Q: The binder covers a glycine-rich helical stretch near the start of the target's chain, the loop that follows it, and parts of two strands further along. The target is a bacterial Crp/Fnr family transcriptional regulator, and the binder is a nanobody. Both are numbered straight along the chains shown here.
Target: MAAEMLGILGGLRLFRDLGPDALEQIAARCVVRKVPARRQLFRMGDPCEGLWVVVRGRVRVYRASRSGREQVLHDQGPGQPLAEVPLFDGGSCPAHARAEEDSELLFLPRADFELLYRSEPAIADAVIRDLGRRLRGAVRLIEKISLRDVPSRVGLTLLEFASAATGPPGPDGAARVGAAGVDRSRPFELSLTQTELAESLAATRESVARGLRTLREEGLIEQEGTRVRIPDPEALEARCWGM
Starting nanobody: QVQLVESGGGPVEAGGSLRLSCAASGRINSDYALAWFRQAPGKEREFLSVLYLGNGATSIADSVKGRFTMSRDPAKITVYLQMNGLKPEDTAVYYCAAGNQDPRRNPFAPEGYADWGQGTQVTVSS

Predicted complex (target, then binder):
């Protein structure tokens, strides 16, 4: 259990720059929580009590839509964290979280994190670096939304998925490909529905559907269901940036 | 883009040991994780271990805990899988994989990794 905790905590992007001593101090403050299926971990607007990390199981993060239906933001599985931002600023939970199956999680109480943050400069430095990375990501998103039409925003998002796609070659030879330089022209699975994609782009589902059709008609993407291929990623990128 | 080259596989008798190596090169930095997976004939790829380049933290699968240890060369981006107490059921192709640390990816599943080596065969005789 202790070694499992250290591996999970060290795998968090937030803690990537922390050495083993700092990770051990964090692990010593974590508690294990078993959470049955359907149990609410926290609700939107609740005070943040700490950081959660999934060890086993699956936790759904969602908001209520205007219709009252659940608007799923994402699911978190093993090794993935919840409620990172409120940990830093003491704000309220930005969404609801519910276990979708019997789950085991690590919980780091906010008060314990704050104690460690004050006593260990390495932990404070790690938080600052993580926030800097997030800020750069937000600036890139603003640039996409501000400067490009919906087909361009869809195309740039597909390029990000192609760059982030991971996984082994399958029996059919299809591979998920990561960061730039790896073959972004290989097929990948789009993990978002058109509705979810529209929400991430501040657009309507209909405009995203038209955007996808526009890119297909221009020969810049190929799509069959959720499977997408970008035959010429450089051409798609040039199209999206108006080059 | 990360290139990965595995070595160190081969035949070994039950109870024996092997050390696999994976040399990583290309566009790899402290934001990356390197992992070992294996695939026995007719089975899905199985997670064995991961090492995070930023802090050196590791996780290891329960099925091999106590027998397998993952480590890194401090001077270069080469990771090792030390396998002790080998059993016939450990016979598989062993793969090295690389991926960015991303909170939306499952680090214990093949889908969490973008770059893969060609694999090295380990055969454990009874």
């Amino acid at each position: 259990m202790a070694a499992e905790m250290l591996g999970i905590l060290g795998g968090l992007r937030l803690f990537r720059d922390l050495g083993p001593d700092a990770l051990e101090q964090i692990a010593a403050r974590c508690v294990v929580r078993k959470v049955p299926a359907r149990r609410q971990l926290f609700r939107m607007g609740d005070p943040c009590e700490g950081l959660w990390v999934v060890v086993r199981g699956r936790v759904r993060v969602y908001r209520a839509s205007r219709s009252g239906r659940e608007q799923v933001l994402h699911d978190q599985g093993p090794g993935q964290p919840l409620a990172e931002v409120p940990l830093f600023d003491g704000g309220s939970c930005p969404a609801h979280a519910r276990a979708e199956e019997d789950s085991e999680l690590l919980f780091l109480p906010r008060a314990d994190f704050e104690l460690l943050y004050r006593s260990e400069p390495a932990i404070a430095d790690a938080v600052i670096r993580d926030l800097g990375r997030r800020l750069r990501g937000a600036v890139r998103l603003i640039e996409k939304i501000s400067l490009r039409d919906v087909p361009s925003r869809v195309g740039l998002t597909l390029l990000e998925f192609a760059s982030a796609a991971t996984g082994p070659p399958g029996p059919d030879g299809a591979a998920r490909v990561g960061a730039a330089g790896v073959d972004r022209s290989r097929p990948f699975e789009l993990s978002l529905t058109q509705t979810e994609l529209a929400e991430s782009l501040a657009a309507t589902r209909e405009s995203v559907a038209r955007g996808l059709r526009t890119l297909r008609e221009e020969g810049l993407i190929e799509q069959e269901g959720t499977r997408v291929r970008i035959p010429d990623p450089e051409a798609l990128e040039a199209r999206c940036w108006g080059m | 883009q990360v290139q990965l080259v595995e070595s160190g596989g081969g035949p070994v008798e039950a109870g024996g040991s092997l050390r696999l190596s994976c040399a990583a090169s290309g566009r790899i930095n402290s934001d990356y994780a390197l992992a070992w997976f294996r695939q026995a004939p007719g089975k899905e790829r199985e997670f064995l271990s991961v090492l995070y380049l930023g802090n050196g933290a590791t996780s290891i699968a329960d099925s091999v805990k106590g027998r397998f240890t993952m480590s890194r060369d401090p001077a270069k981006i080469t990771v090792y899988l030390q396998m002790n107490g080998l059993k016939p059921e450990d016979t598989a192709v062993y793969y090295c994989a690389a991926g960015n640390q991303d909170p939306r990816r499952n680090p214990f599943a093949p889908e969490g990794y973008a770059d893969w080596g060609q694999g090295t065969q380990v055969t454990v005789s009874s």
How does this nanobody sit on that surface?

A: Every structure and every change in binding discussed here is computed by a model; none is measured at the bench. In the starting model, CDR1 offers Asp31, which forms a salt bridge with the target's Arg16. In CDR2, Tyr52 and Ala57 lie against the target's glycines around Gly10, while the side chain of Asn55 hydrogen-bonds to the backbone of Gly10 and Phe15. CDR3 reaches across with Gln101 at Gly11, Pro103 and Arg104 near Gln80, and Phe108 against Ile8 and Pro78. In the framework, Asp62 forms a salt bridge with Arg56, and Arg45 and Trp116 touch the region around Pro168.

Q: Take Ser59 in CDR2, which only grazes the target's Gly7 and Ile8. What does p.Ser59Leu do to the starting design?

A: The mutation is predicted to impair binding, so the starting design remains the working design. Leu59 now rests against the target's Glu4, and the whole binder shifts. The backbone of Arg105 gains a hydrogen bond to Gln80, but Phe108 loses its contact with Ile8. A nonpolar leucine probably gains little from a charged glutamate, though the contacts alone don't settle why the mutant falls behind.

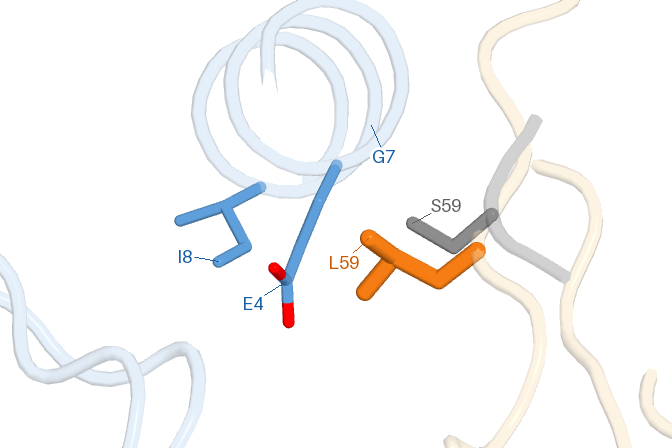
Close-up of p.Ser59Leu near the target's Glu4, Gly7 and Ile8, with the old side chain in gray, the new one in orange and the target's residues in blue. Each close-up shows one of several predicted models, with close polar atoms joined by dashes; the text counts only contacts that most of the models share.

Q: Now a triple mutant of the same working design: p.Asp31Asn + p.Asn55Asp + p.Ser59Tyr. It touches CDR1 once and CDR2 twice. What happens?

A: Together these mutations are predicted to impair binding severely, and the working design stays as it is. Before the change, Asp31 pairs with the target's Arg16, Asn55 holds the backbone of Gly10, Phe15 and Arg16 through hydrogen bonds, and Ser59 makes only slight contact. Afterwards the model finds no dependable placement for the binder, so there are no new contacts to read. Asparagine is neutral, so losing the charge opposite Arg16 may contribute, but the three mutations can't be separated here.

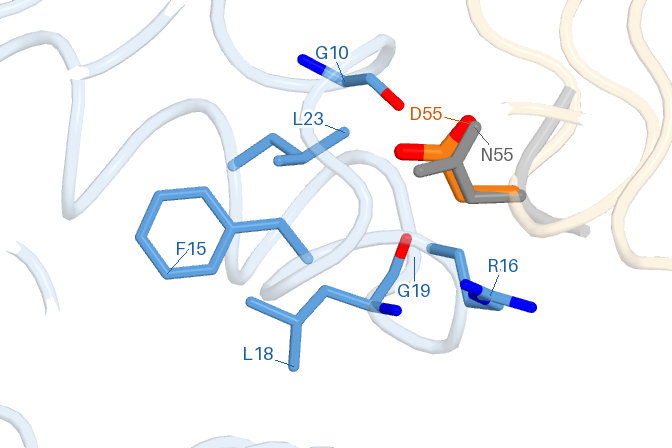
Close-up of p.Asn55Asp, laid onto the earlier design's pose, with the target's Gly10, Phe15, Arg16, Leu18, Gly19 and Leu23.

Q: Ala114 sits late in CDR3, lightly touching the target's Thr166 and Gly167. What does p.Ala114Met change?

A: Hardly anything: predicted binding is essentially unchanged, and the mutation is not carried forward. In the new model the backbone of residue 114 hydrogen-bonds to the target's Arg176. That bond doesn't come from the methionine side chain itself, and the longer side chain brings no clear benefit. This edge of the interface seems to tolerate the extra bulk at position 114.

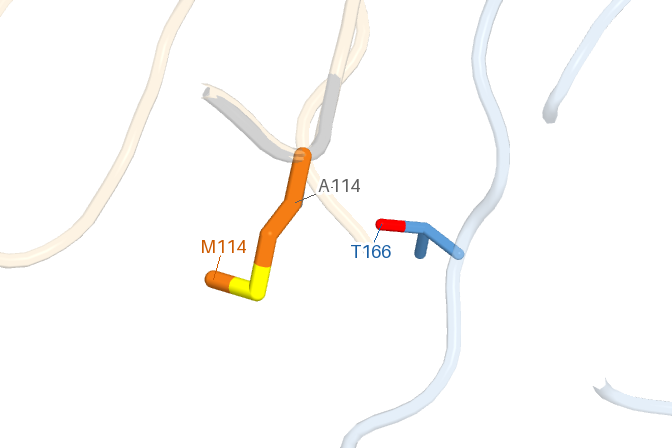
Close-up of p.Ala114Met beside the target's Thr166, with the old binder laid onto the new pose.

Q: Return to CDR1, with a single mutation this time. How does p.Asp31Thr fare in the working design?

A: It is predicted to impair binding severely, and Asp31 stays. The aspartate contacts the target's Arg16 and forms a salt bridge with it; with threonine there, the model no longer places the binder reliably. Threonine is polar but uncharged, so the likely cost is the negative charge facing a positive arginine. Since this mutant changes nothing else, the effect belongs to position 31.

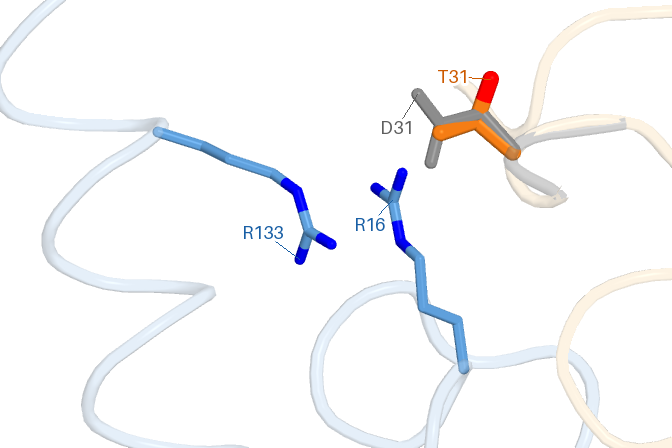
Close-up of p.Asp31Thr, laid onto the earlier design's pose, with the target's Arg16 and Arg133.

Q: And at position 59 in CDR2, what if the side chain is removed altogether, with p.Ser59Gly?

A: Binding is again predicted to be severely impaired, and Ser59 is kept. The serine makes only light contact with the target's Gly7 and Ile8, yet the glycine mutant has no trustworthy pose. Glycine makes a loop more flexible, which may matter here, but such a small lost contact doesn't explain so large an effect.

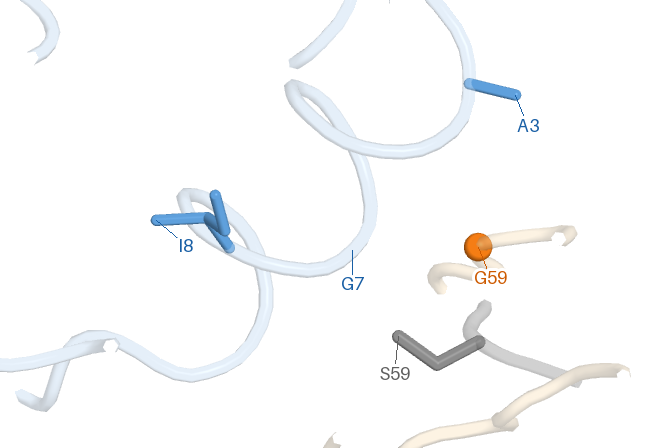
Close-up of p.Ser59Gly with the target's Ala3, Gly7 and Ile8.

Q: Another triple mutant of the working design: p.Asp31Gln + p.Asn100Ile + p.Tyr113Leu, one mutation in CDR1 and two in CDR3. What is the outcome?

A: The combination is predicted to impair binding severely, so none of it is adopted. Asp31 brings its salt bridge with the target's Arg16, Asn100 has no steady contact with the target, and Tyr113 lightly meets Thr166. The mutant gives no reliable pose. Glutamine, like threonine, lacks the charge that pairs with Arg16, which is a plausible part of the loss. How much Ile100 or Leu113 adds is unknown.

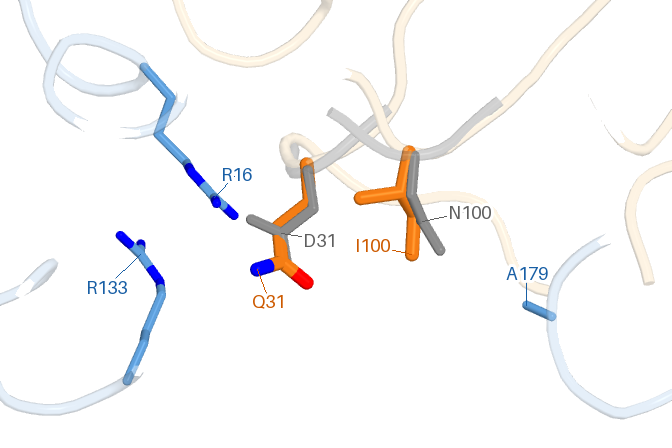
Close-up of p.Asp31Gln and p.Asn100Ile, laid onto the earlier design's pose, with the target's Arg16, Arg133 and Ala179.

Q: Tyr113 can be tested by itself. What does p.Tyr113Trp do, trading one aromatic side chain in CDR3 for another?

A: This mutation alone is predicted to impair binding severely, and Tyr113 remains. The tyrosine's contact with the target's Thr166 is slight, but with tryptophan the binder loses its dependable placement. Tryptophan is larger and lacks tyrosine's hydroxyl group, so either the bulk or the lost polarity could be to blame. The contacts don't say which.

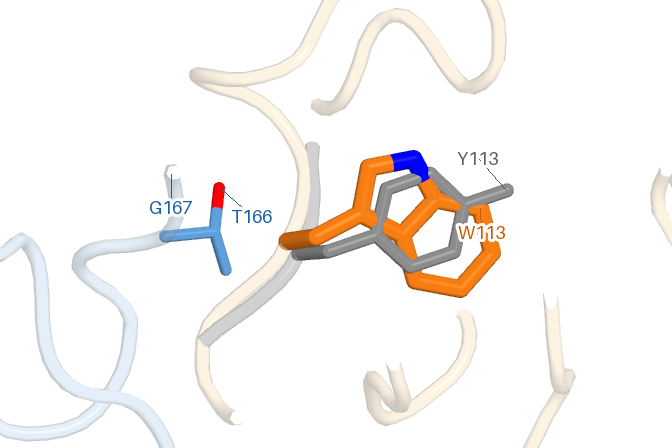
Close-up of p.Tyr113Trp, laid onto the earlier design's pose, with the target's Thr166 and Gly167.

Q: Phe108, also in CDR3, rests against the target's Ile8 and Pro78. What follows from p.Phe108Tyr?

A: The mutation is predicted to improve binding, and the working design now carries Tyr108. The new side chain leaves Ile8 and lies against Pro78 and Gly79 instead, while the backbone of Pro103 gains a hydrogen bond to the target's Gln76. Tyrosine keeps the aromatic ring and adds a polar hydroxyl, which may suit this mixed, partly exposed surface better than a purely nonpolar ring.

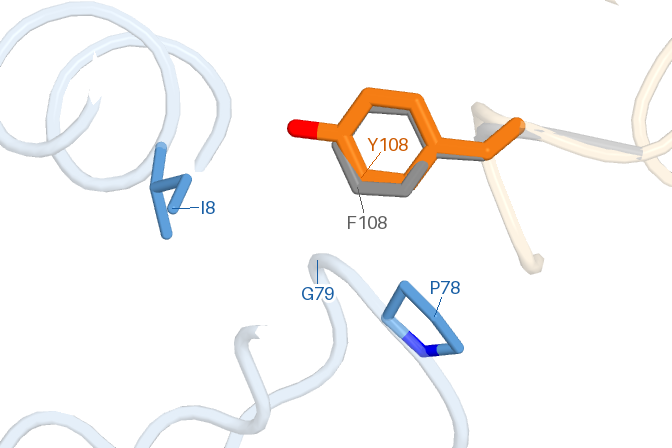
Close-up of p.Phe108Tyr with the target's Ile8, Pro78 and Gly79, with the old binder laid onto the new pose.

Q: In this Tyr108 design, the side chain of Gln101 in CDR3 hydrogen-bonds to the backbone of the target's Gly11 and touches Arg13. What does p.Gln101Met do?

A: Binding is predicted to improve again, so Met101 joins Tyr108 in the working design. The hydrogen bond to Gly11 disappears and the pose shifts, but the methionine now contacts Gly11, Arg13 and Arg16. A long, nonpolar side chain can lie along the glycine surface and the carbon chains of the arginines, and that seems to outweigh the lost hydrogen bond.

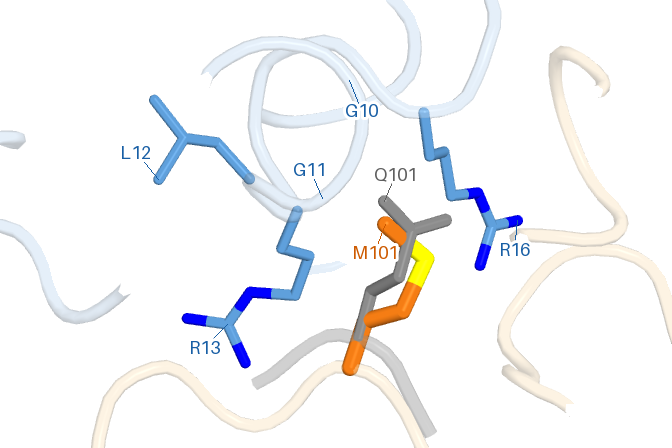
Close-up of p.Gln101Met with the target's Gly10, Gly11, Leu12, Arg13 and Arg16.

Q: Next, p.Gly26Val + p.Pro103Arg + p.Arg104Tyr, with one mutation in CDR1 and two neighbors in CDR3. How does the working design take them?

A: They are predicted to impair binding severely as a group, and all three are dropped. Gly26 has no steady contact with the target. Pro103 touches Arg13 and Pro81, and the backbones of both Pro103 and Arg104 hydrogen-bond to Gln80. None of this can be read in the mutant, whose pose is unreliable. Arg103 would put a positive charge near the target's Arg13, a possible source of repulsion, but nothing here isolates it from the other two mutations.

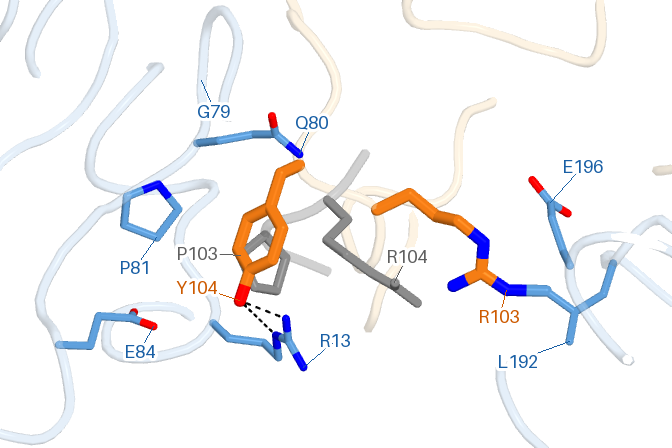
Close-up of p.Pro103Arg and p.Arg104Tyr with the target's Arg13, Gly79, Gln80, Pro81, Glu84, Leu192 and Glu196.

Q: The design around Ser59 now has Tyr108 and Met101. Does p.Ser59Leu behave differently in that setting?

A: No, it is still predicted to impair binding, and Ser59 stays for now. The contacts look fuller this time: Leu59 meets the target's Glu4, Gly7 and Ile8, and Asn55 gains contact with Leu23. In the shifted pose, however, Met101 loses its contact with Arg13. That loss may count against the mutant, but the contacts give no firm explanation.

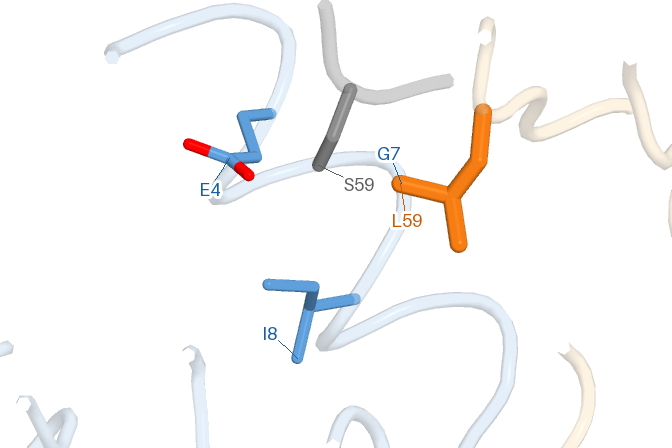
Close-up of p.Ser59Leu, in the design with Tyr108 and Met101, with the target's Glu4, Gly7 and Ile8.

Q: What if the same CDR2 mutation comes with two in CDR3, as p.Ser59Leu + p.Pro103Phe + p.Arg105Gln?

A: This combination is predicted to improve binding, and all three mutations enter the working design. Leu59 again contacts the target's Glu4, Gly7 and Ile8. Phe103 gives up the contacts Pro103 had with Arg13, Pro81 and Gln80, and Gln105 merely skims Gln80, as Arg105 did. With the pose shifted, Asn55 reaches Leu23, and Asp102 forms a salt bridge with Arg16. That added charge pairing is a reasonable candidate for the gain. Leu59 alone is unfavorable in the previous background, so its value here appears to depend on one or both of its partners.

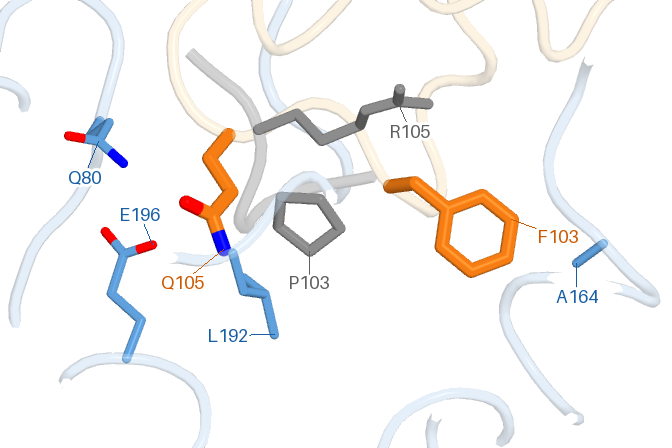
Close-up of p.Pro103Phe and p.Arg105Gln with the target's Gln80, Ala164, Leu192 and Glu196, with the old binder laid onto the new pose.

Q: That puts Asp102, in CDR3, opposite the target's Arg16. What does p.Asp102Trp do?

A: It is predicted to impair binding severely, and Asp102 is retained. Trp102 actually touches more of the target, meeting Arg13, Arg16, Asp130 and Arg133, and Lys65 gains a salt bridge with Glu4. But the pose moves: Tyr52 loses Gly10, Leu59 loses Glu4 and Met101 loses Gly11. Tryptophan can't replace the negative charge facing Arg16, and that is the likeliest reason the extra contacts don't pay.

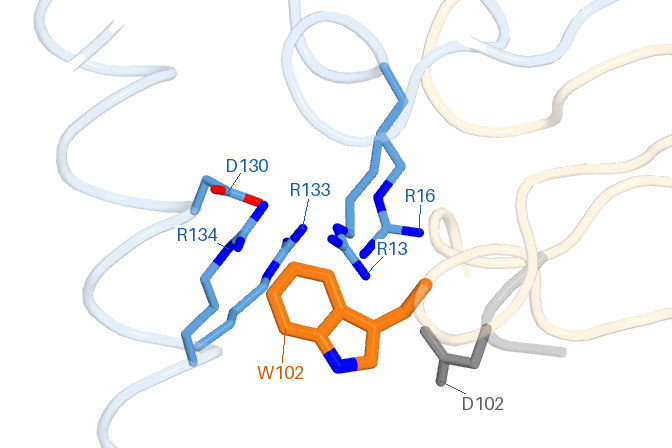
Close-up of p.Asp102Trp with the target's Arg13, Arg16, Asp130, Arg133 and Arg134.

Q: And Met101, which lies against the target's Gly11 and Arg16 in the working design? What does p.Met101Thr do?

A: This mutation is predicted to impair binding, so Met101 stays. Threonine only brushes Arg13 and Arg16, and the contact with Gly11 is gone. The shift also moves Asp62 away from the like charge of Glu4, but that relief doesn't rescue the mutant. Threonine is shorter and more polar, so it probably covers too little of this surface.

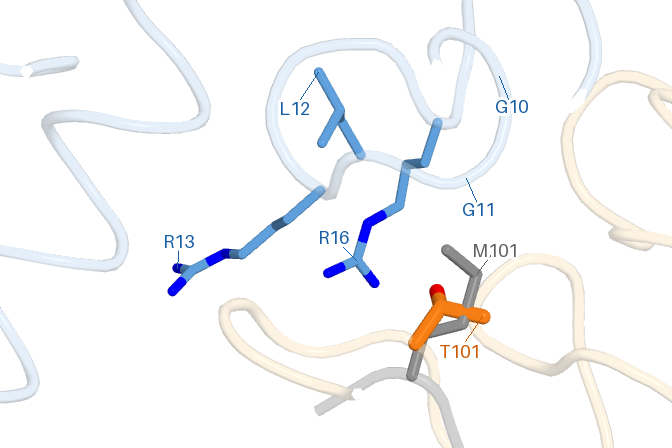
Close-up of p.Met101Thr with the target's Gly10, Gly11, Leu12, Arg13 and Arg16.

Q: Which design comes out on top, and what does its interface look like?

A: The best is the working design with p.Ser59Leu + p.Gln101Met + p.Pro103Phe + p.Arg105Gln + p.Phe108Tyr, predicted to bind far better than the start. Asp31 and Asp102 both form salt bridges with the target's Arg16, Asn55 holds the backbone of Gly10, Phe15 and Arg16, and Leu59, Met101 and Tyr108 cover the neighboring surface. Whether it really binds is unknown.
Final nanobody: QVQLVESGGGPVEAGGSLRLSCAASGRINSDYALAWFRQAPGKEREFLSVLYLGNGATLIADSVKGRFTMSRDPAKITVYLQMNGLKPEDTAVYYCAAGNMDFRQNPYAPEGYADWGQGTQVTVSS

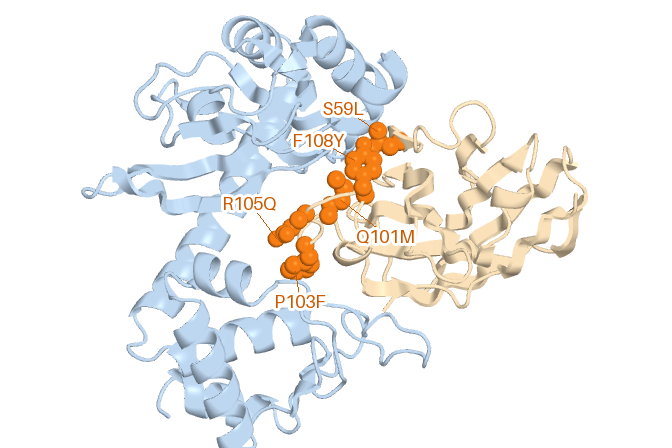
The whole final complex, with the target in pale blue, the binder in pale orange and the side chains that differ from the start as orange spheres.

Q: What, then, does this target want from a binder?

A: The predictions favor negative charge facing the target's Arg16. Aspartate at position 31 is the clearest case: threonine alone is severely unfavorable, and asparagine and glutamine fail within combinations. Aspartate at 102 is also preferred over tryptophan. At 101, beside Gly11 and Arg16, a long nonpolar methionine does better than glutamine or threonine. At 108, near Pro78, tyrosine is favored over phenylalanine.

Position 59 depends on its surroundings. Leucine helps only alongside Phe103 and Gln105, while glycine is best avoided. Tyr113 is better left alone than enlarged to tryptophan, whereas Ala114 tolerates methionine. Asn55 makes a rich set of hydrogen bonds and looks worth keeping, though its replacement is tested only in company; the same doubt covers Arg103 and Tyr104. Above all, counting contacts can mislead: Trp102 gains several and is still predicted to bind far worse.